Substitutions in a minibinder against YafQ

A tyrosine on a strand of the bacterial mRNA interferase YafQ lies beside a helical surface where lysines and arginines mix with acidic and nonpolar residues. A 66-residue minibinder was modelled against this site, facing it with helices 1 and 3. All structures and binding effects described here were computed, not measured.

Target sequence: MLTPVYTRQFERDTKRMKKRGKNLDKLKIIIRSIVSEEPLDAIHRDHKLIGNWKGRRECHIETDWLLIYMVESDRVVFERTGTHSDLFQL

Starting binder: SPEEEERREAQGDMAGFLDVIAEELREEGKGRYEPLVQRARAAVRSNDKVRFDILMLQLMEASDEQ

Backbone model:
């Protein structure tokens, strides 16, 4: 089991997705899998990010609902969640 | 003190996401899990990260069950 960190920005992102009507059960399942070090189903297309996001991973909760997280030693930092536009429009 | 600020910030982070999960349980009519939520809140107050992390996973599993 990794030590999870739920950042303030991740909390705000999660609340925003809930307000948009997203099913948080999908997010909770993926969080539990990552924290428990269980393999993610291939449909979630989990992969490393590059550039400004170097060191982070991204997976797809839905086609246009992403989770950005970083695994360090014995912990996982859940940094962002949202659409491609929410996270990469900068 | 810097140590007190760091502790307060960590407790705030734990409390913030716990509030999201607790609200989900209430909206789903899963009031039977309120004692578990209160145990998680006690872990936040005591800055018991290990206990909090275990309880949070249990709460997310409870919220996920339909």
């Amino acid at each position: 089991m990794l030590t999870p960190v739920y950042t303030r920005q991740f909390e705000r992102d999660t609340k925003r997705m809930k307000k948009r009507g997203k099913n948080l059960d999908k997010l909770k399942i993926i969080i539990r899998s990552i924290v428990s070090e269980e393999p993610l189903d291939a449909i979630h297309r989990d992969h490393k990010l590059i550039g400004n996001w170097k060191g982070r991973r991204e997976c797809h909760i839905e086609t246009d609902w992403l989770l950005i997280y970083m695994v360090e030693s014995d912990r996982v930092v859940f940094e962002r969640t949202g659409t491609h536009s929410d996270l990469f429009q900068l | 003190s810097p140590e007190e600020e760091e502790r307060r910030e960590a407790q705030g982070d734990m409390a913030g996401f716990l509030d999201v999960i607790a609200e989900e349980l209430r909206e789903e009519g899963k009031g039977r899990y309120e004692p578990l939520v209160q145990r998680a809140r006690a872990a936040v107050r005591s800055n018991d990260k290990v206990r909090f992390d275990i309880l949070m996973l249990q709460l997310m599993e409870a919220s996920d069950e339909q």

Round 1 tried Met60→Arg in binder helix 3, and computed binding went down sharply from the starting design. The methionine had rested against target Lys28, Ile31 and Arg32; the variant could not be placed reliably. A positive charge probably suited neither the nonpolar isoleucine nor its basic neighbours.

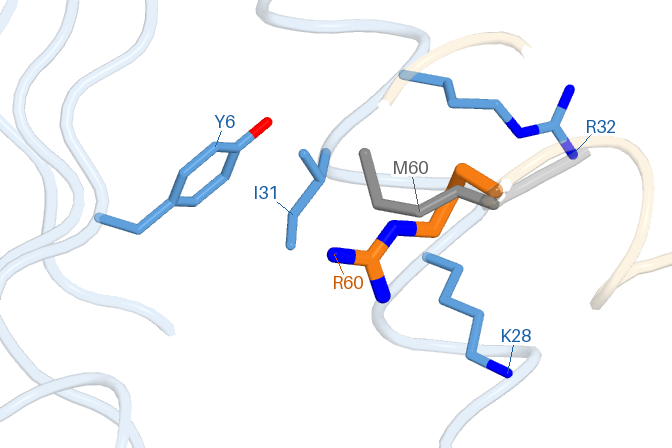
Met60→Arg overlaid on the earlier pose, with the old side chain gray, the new one orange, and target Tyr6, Lys28, Ile31 and Arg32 blue. Here and below, any dashes link polar atoms that lie close in one sampled model; the text counts only contacts that most of the models share.

With Asp13→Glu in helix 1, round 2 sent computed binding up substantially. Aspartate had touched target Arg8, whereas glutamate reached Thr7 as well. The extra methylene may have fitted the acid better to this basic region. Glu13 entered the working design, the baseline for further substitutions.

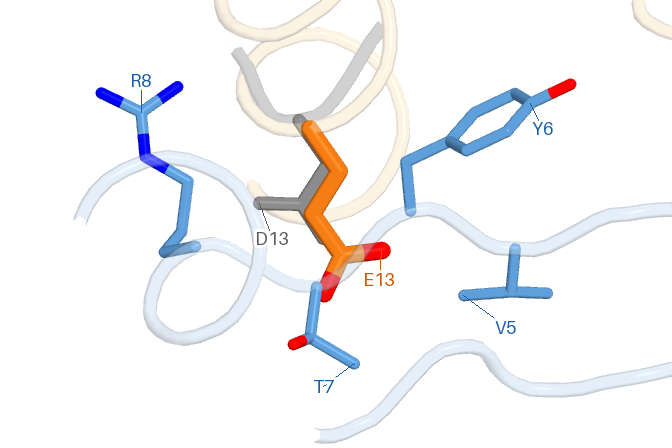
Asp13→Glu beside target Val5, Tyr6, Thr7 and Arg8.

Round 3 combined Glu28→Arg + Leu57→Phe, and computed binding went up. In helix 1, the arginine turned a like-charge encounter with target Asp25 into a salt bridge, though it lay near target Lys28. In helix 3, phenylalanine kept leucine's contacts with target Met1, Arg32 and Val35 and added Pro4 and Ile31. The binder also shifted, bringing its Glu6, Glu9 and Ala10 against target Arg8 while losing touch with target Thr7 and Phe10. Both substitutions were carried forward, their separate contributions unknown.

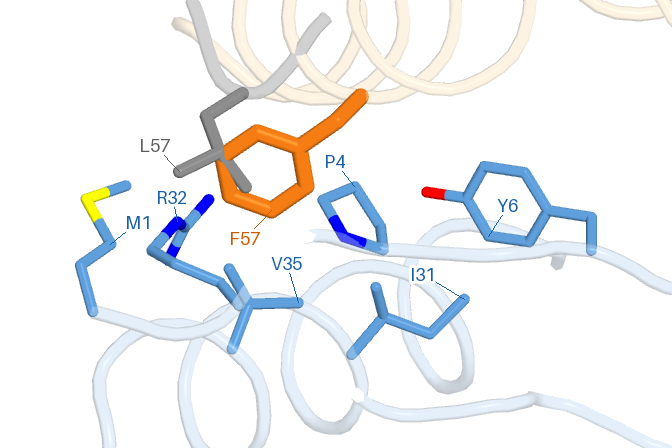
Leu57→Phe among target Met1, Pro4, Ile31, Arg32 and Val35.

Phe17→Met, in round 4, left computed binding about level. This helix 1 position exchanged contacts with target Tyr6, Glu11 and Thr14 for Phe10 and Glu11. A flexible nonpolar chain apparently could stand in for the ring, but the working design kept phenylalanine.

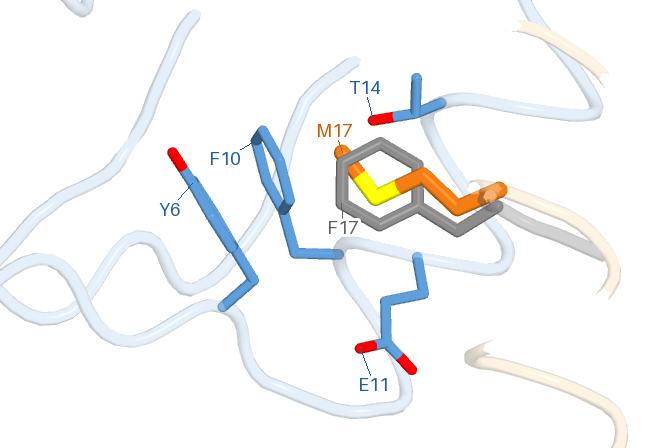
Phe17→Met near target Tyr6, Phe10, Glu11 and Thr14.

In round 5, Ala10→Val + Phe17→Arg drove computed binding far down. Binder Ala10 had sat against target Arg8, and binder Phe17 against the patch around target Tyr6; no dependable pose emerged for the variant. Either crowding by valine or a charge in place of the ring could have been responsible.

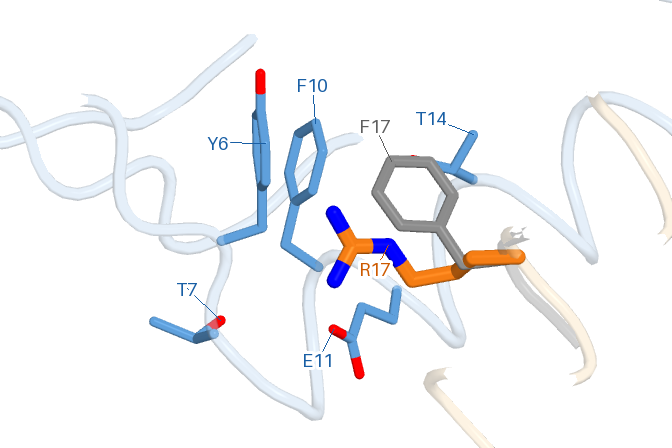
Phe17→Arg superimposed on the earlier pose, with target Tyr6, Phe10, Glu11 and Thr14.

Round 6 made Ser63→Thr in helix 3, with essentially no change in computed binding. Both residues hydrogen-bonded to target Lys28, and the added methyl seemed to offer nothing. Serine stayed.

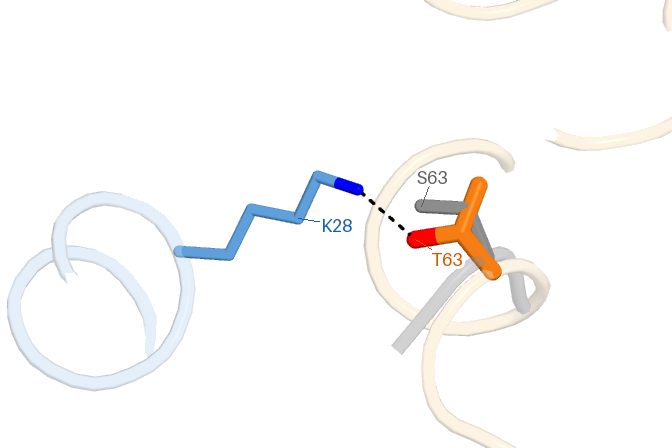
Ser63→Thr next to target Lys28.

After Glu13→His + Lys49→Trp in round 7, computed binding went down steeply. In the working design, Glu13 formed salt bridges with target Arg8 and Arg12, while Lys49 of binder helix 3 paired with target Glu11 and hydrogen-bonded to the target's Tyr6 backbone. The variant's placement was uncertain. Losing complementary charges on both helices was a plausible cause, though neither change was isolated.

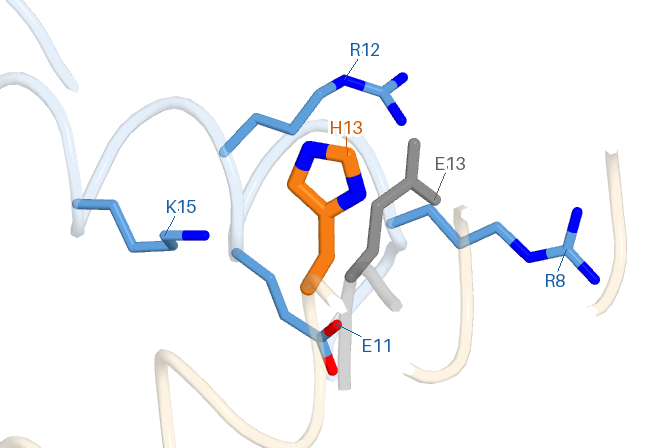
Glu13→His with target Arg8, Glu11, Arg12 and Lys15.

Round 8 paired Phe17→Asp + Arg28→Val, and computed binding went down heavily, leaving no trustworthy pose. The pair put an acid where the ring had met target Glu11 and removed the salt bridge to target Asp25. Either could have hurt.

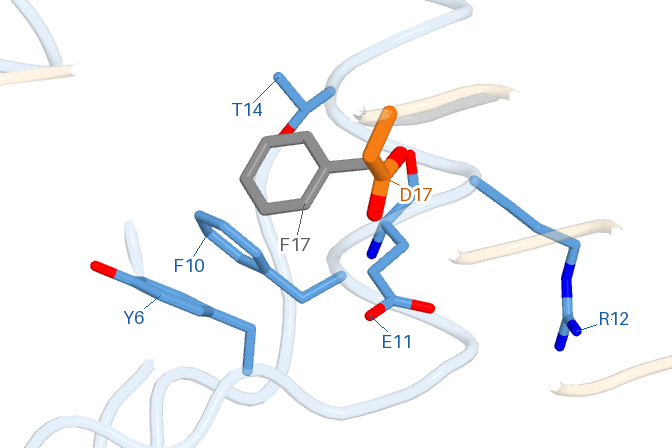
Phe17→Asp laid over the earlier pose, near target Tyr6, Phe10, Glu11 and Thr14.

Phe17→Trp + Asp64→Glu held computed binding roughly steady in round 9. Tryptophan lay against target Phe10 instead of Tyr6, retaining Glu11 and Thr14. In helix 3, glutamate preserved the salt bridge to target Arg32, touched target Lys28 and no longer sat close to target Asp25. The changes may have been individually neutral or may have cancelled; neither was kept.

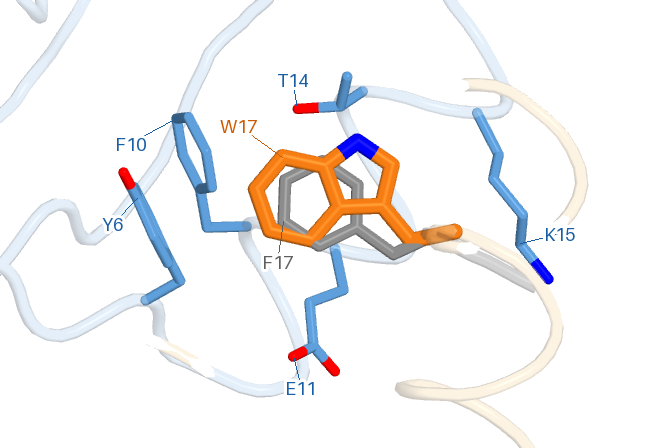
Phe17→Trp among target Tyr6, Phe10, Glu11, Thr14 and Lys15.

Round 10 tested Phe17→Tyr, which took computed binding down sharply. Tyrosine met target Tyr6, Glu11 and Thr14 just as phenylalanine had, so its own contacts did not explain the loss. Its hydroxyl may have been costly to bury. Elsewhere, target Arg8 lost its contact with binder Ala10 and its salt bridge to binder Glu13.

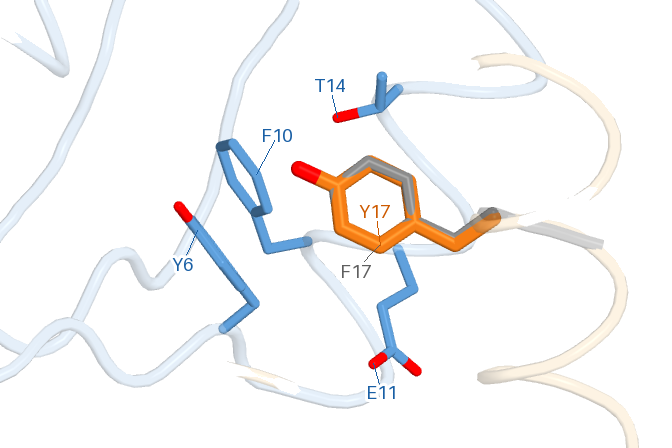
Phe17→Tyr beside target Tyr6, Phe10, Glu11 and Thr14.

In round 11, Asp53→Trp + Met60→Leu brought computed binding far down. Asp53, in binder helix 3, had lain along target Val5 and Tyr6, hydrogen-bonding to the latter's backbone, and binder Met60 had touched target Tyr6, Lys28 and Ile31. With no reliable model of the variant, a bulky ring against the strand and a poorly fitting branched leucine both remained possible causes.

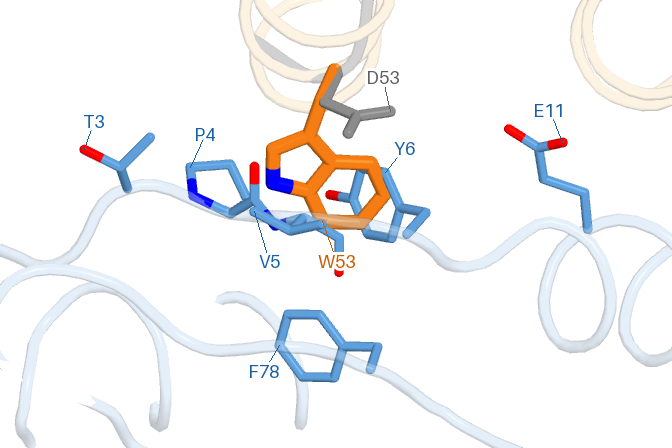
Asp53→Trp overlaid on the earlier pose, with target Pro4, Val5, Tyr6 and Glu11.

Round 12 shortened a helix 1 acid through Glu24→Asp, and computed binding went down. Glutamate had formed salt bridges with target Lys18 and Lys28; aspartate still touched Lys18 but bridged only to Lys28. The binder shifted, and its Glu6 and Glu9 lost their pairing with target Arg8. Spanning the lysines probably required glutamate's reach.

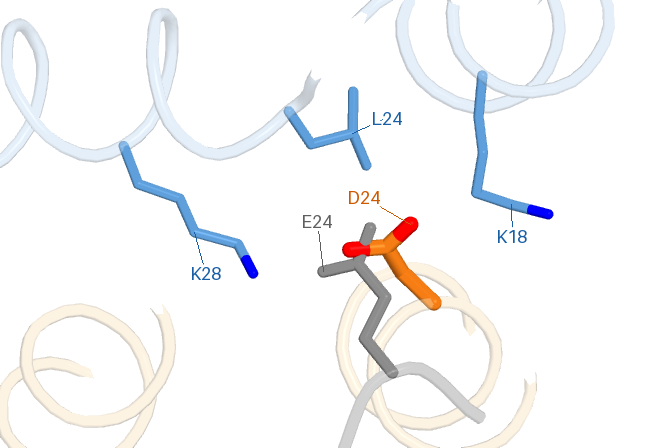
Glu24→Asp near target Lys18, Leu24 and Lys28.

Glu13→Asp + Glu61→Gln followed in round 13, and computed binding went down by a wide margin. In a shifted pose, aspartate kept the salt bridge to target Arg8 but lost Arg12, while the helix 3 glutamine touched target Arg32 without glutamate's charge pairing. The result agreed with round 2, although either substitution could have contributed.

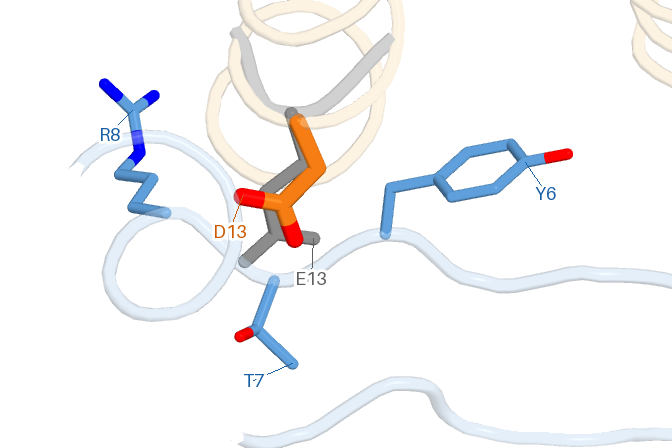
Glu13→Asp with target Tyr6, Thr7 and Arg8, the old binder superimposed on the new pose.

Round 14 introduced Met60→Asp + Glu61→Asp, sending computed binding steeply down. The variant had no well-defined placement. Aspartate at binder position 60 presumably could not replace methionine against target Tyr6 and Ile31, and the shorter acid at 61 may have fallen short of target Arg32.

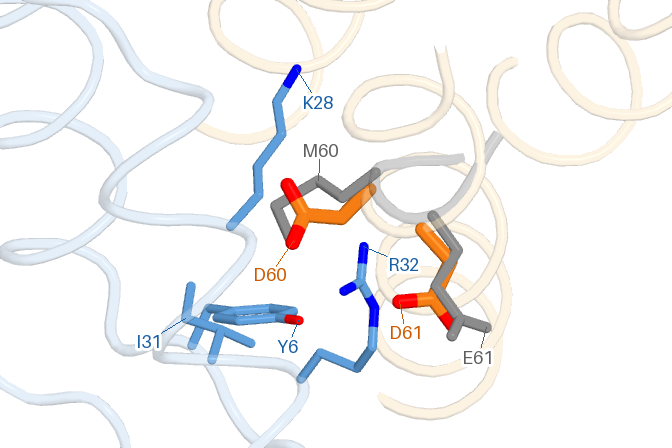
Met60→Asp + Glu61→Asp laid over the earlier pose, with target Tyr6, Lys28, Ile31 and Arg32.

With Met60→Tyr in round 15, computed binding went down greatly. The ring retained methionine's contacts with target Tyr6, Lys28 and Ile31, leaving the cause unclear. A rigid, hydroxyl-bearing side chain may have fitted less well than a slender nonpolar one. Binder Glu13 also lost its salt bridge to target Arg8.

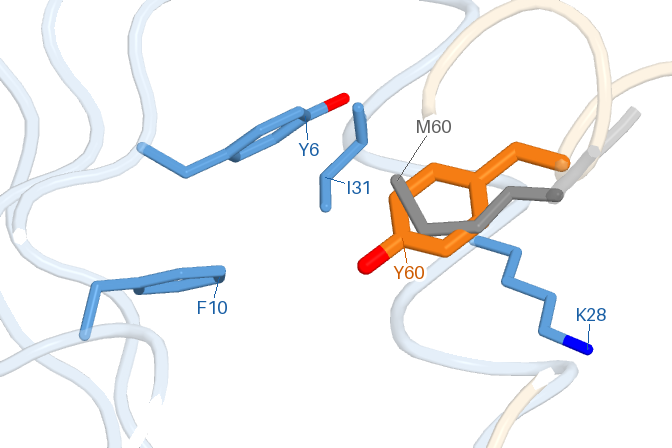
Met60→Tyr among target Tyr6, Phe10, Lys28 and Ile31.

Round 16 tried Phe17→Ile + Lys49→Leu, and computed binding went far down. Both positions left the region around target Tyr6 as the binder adopted a different pose, with isoleucine against target Arg45 and His47 and leucine against target Leu49, Ile50 and Trp53. Removing the ring and the lysine's polar bonds together probably undermined the original arrangement.

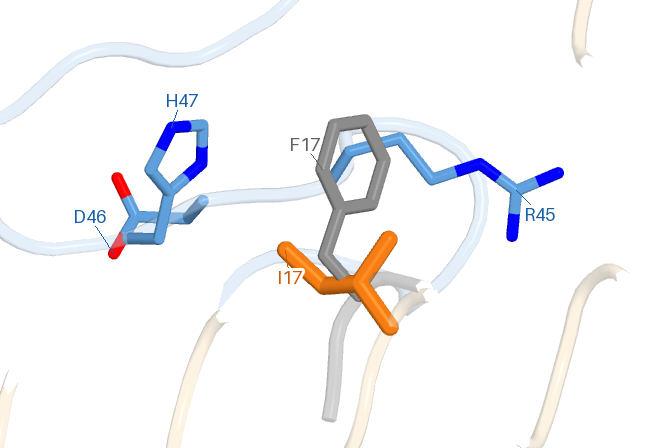
Phe17→Ile with target Arg45, Asp46 and His47, the old binder overlaid on the new pose.

Asp64→Leu, in round 17, moved computed binding up. Aspartate had paired with target Arg32 but sat near the like-charged target Asp25. Leucine instead nestled against target Asp25, Lys28 and Ile29, while binder Glu61 added packing to its own salt bridge with target Arg32. Since the round 9 pair had also relieved the repulsion without a net gain, nonpolar packing likely contributed here. Leu64 was kept.

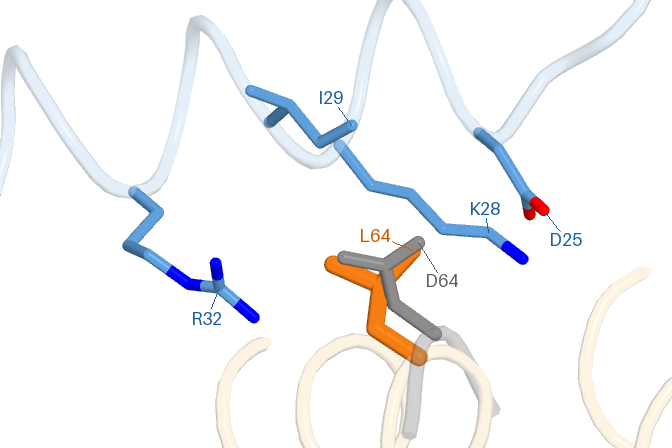
Asp64→Leu beside target Asp25, Lys28, Ile29 and Arg32.

The best-ranked design carried Asp13→Glu + Glu28→Arg + Leu57→Phe + Asp64→Leu. Its computed binding was far above that of the start, and its interface was predicted with confidence.

Final binder: SPEEEERREAQGEMAGFLDVIAEELRERGKGRYEPLVQRARAAVRSNDKVRFDILMFQLMEASLEQ

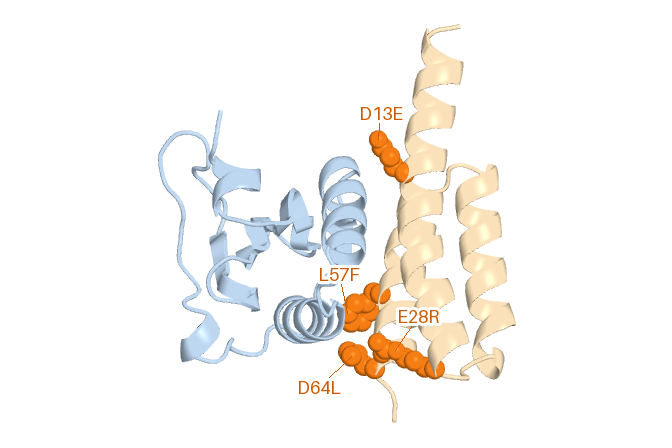
The whole final complex, with the target pale blue, the binder pale orange and side chains that differ from the start as orange spheres.

Along binder helix 1, the predictions favored long acids facing basic residues: Glu13 for target Arg8 and Arg12, and Glu24 for target Lys18 and Lys28. Aspartate did worse at both. Binder position 17 suited a large nonpolar side chain, with methionine matching phenylalanine and tryptophan tolerated within a pair. Tyrosine fared badly there, as did pairs containing arginine, aspartate or isoleucine. Binder Arg28, opposite target Asp25, was favored jointly with binder Phe57 on the nonpolar patch around target Pro4, Ile31 and Val35.

Along binder helix 3, the predictions favored methionine at 60 and leucine at 64, and accepted serine or threonine at 63. They argued against arginine or tyrosine at 60. On weaker evidence, drawn only from paired substitutions, they also favored leaving binder Lys49 and Asp53 to bond with the target's Tyr6 backbone, and binder Glu61 to pair with target Arg32.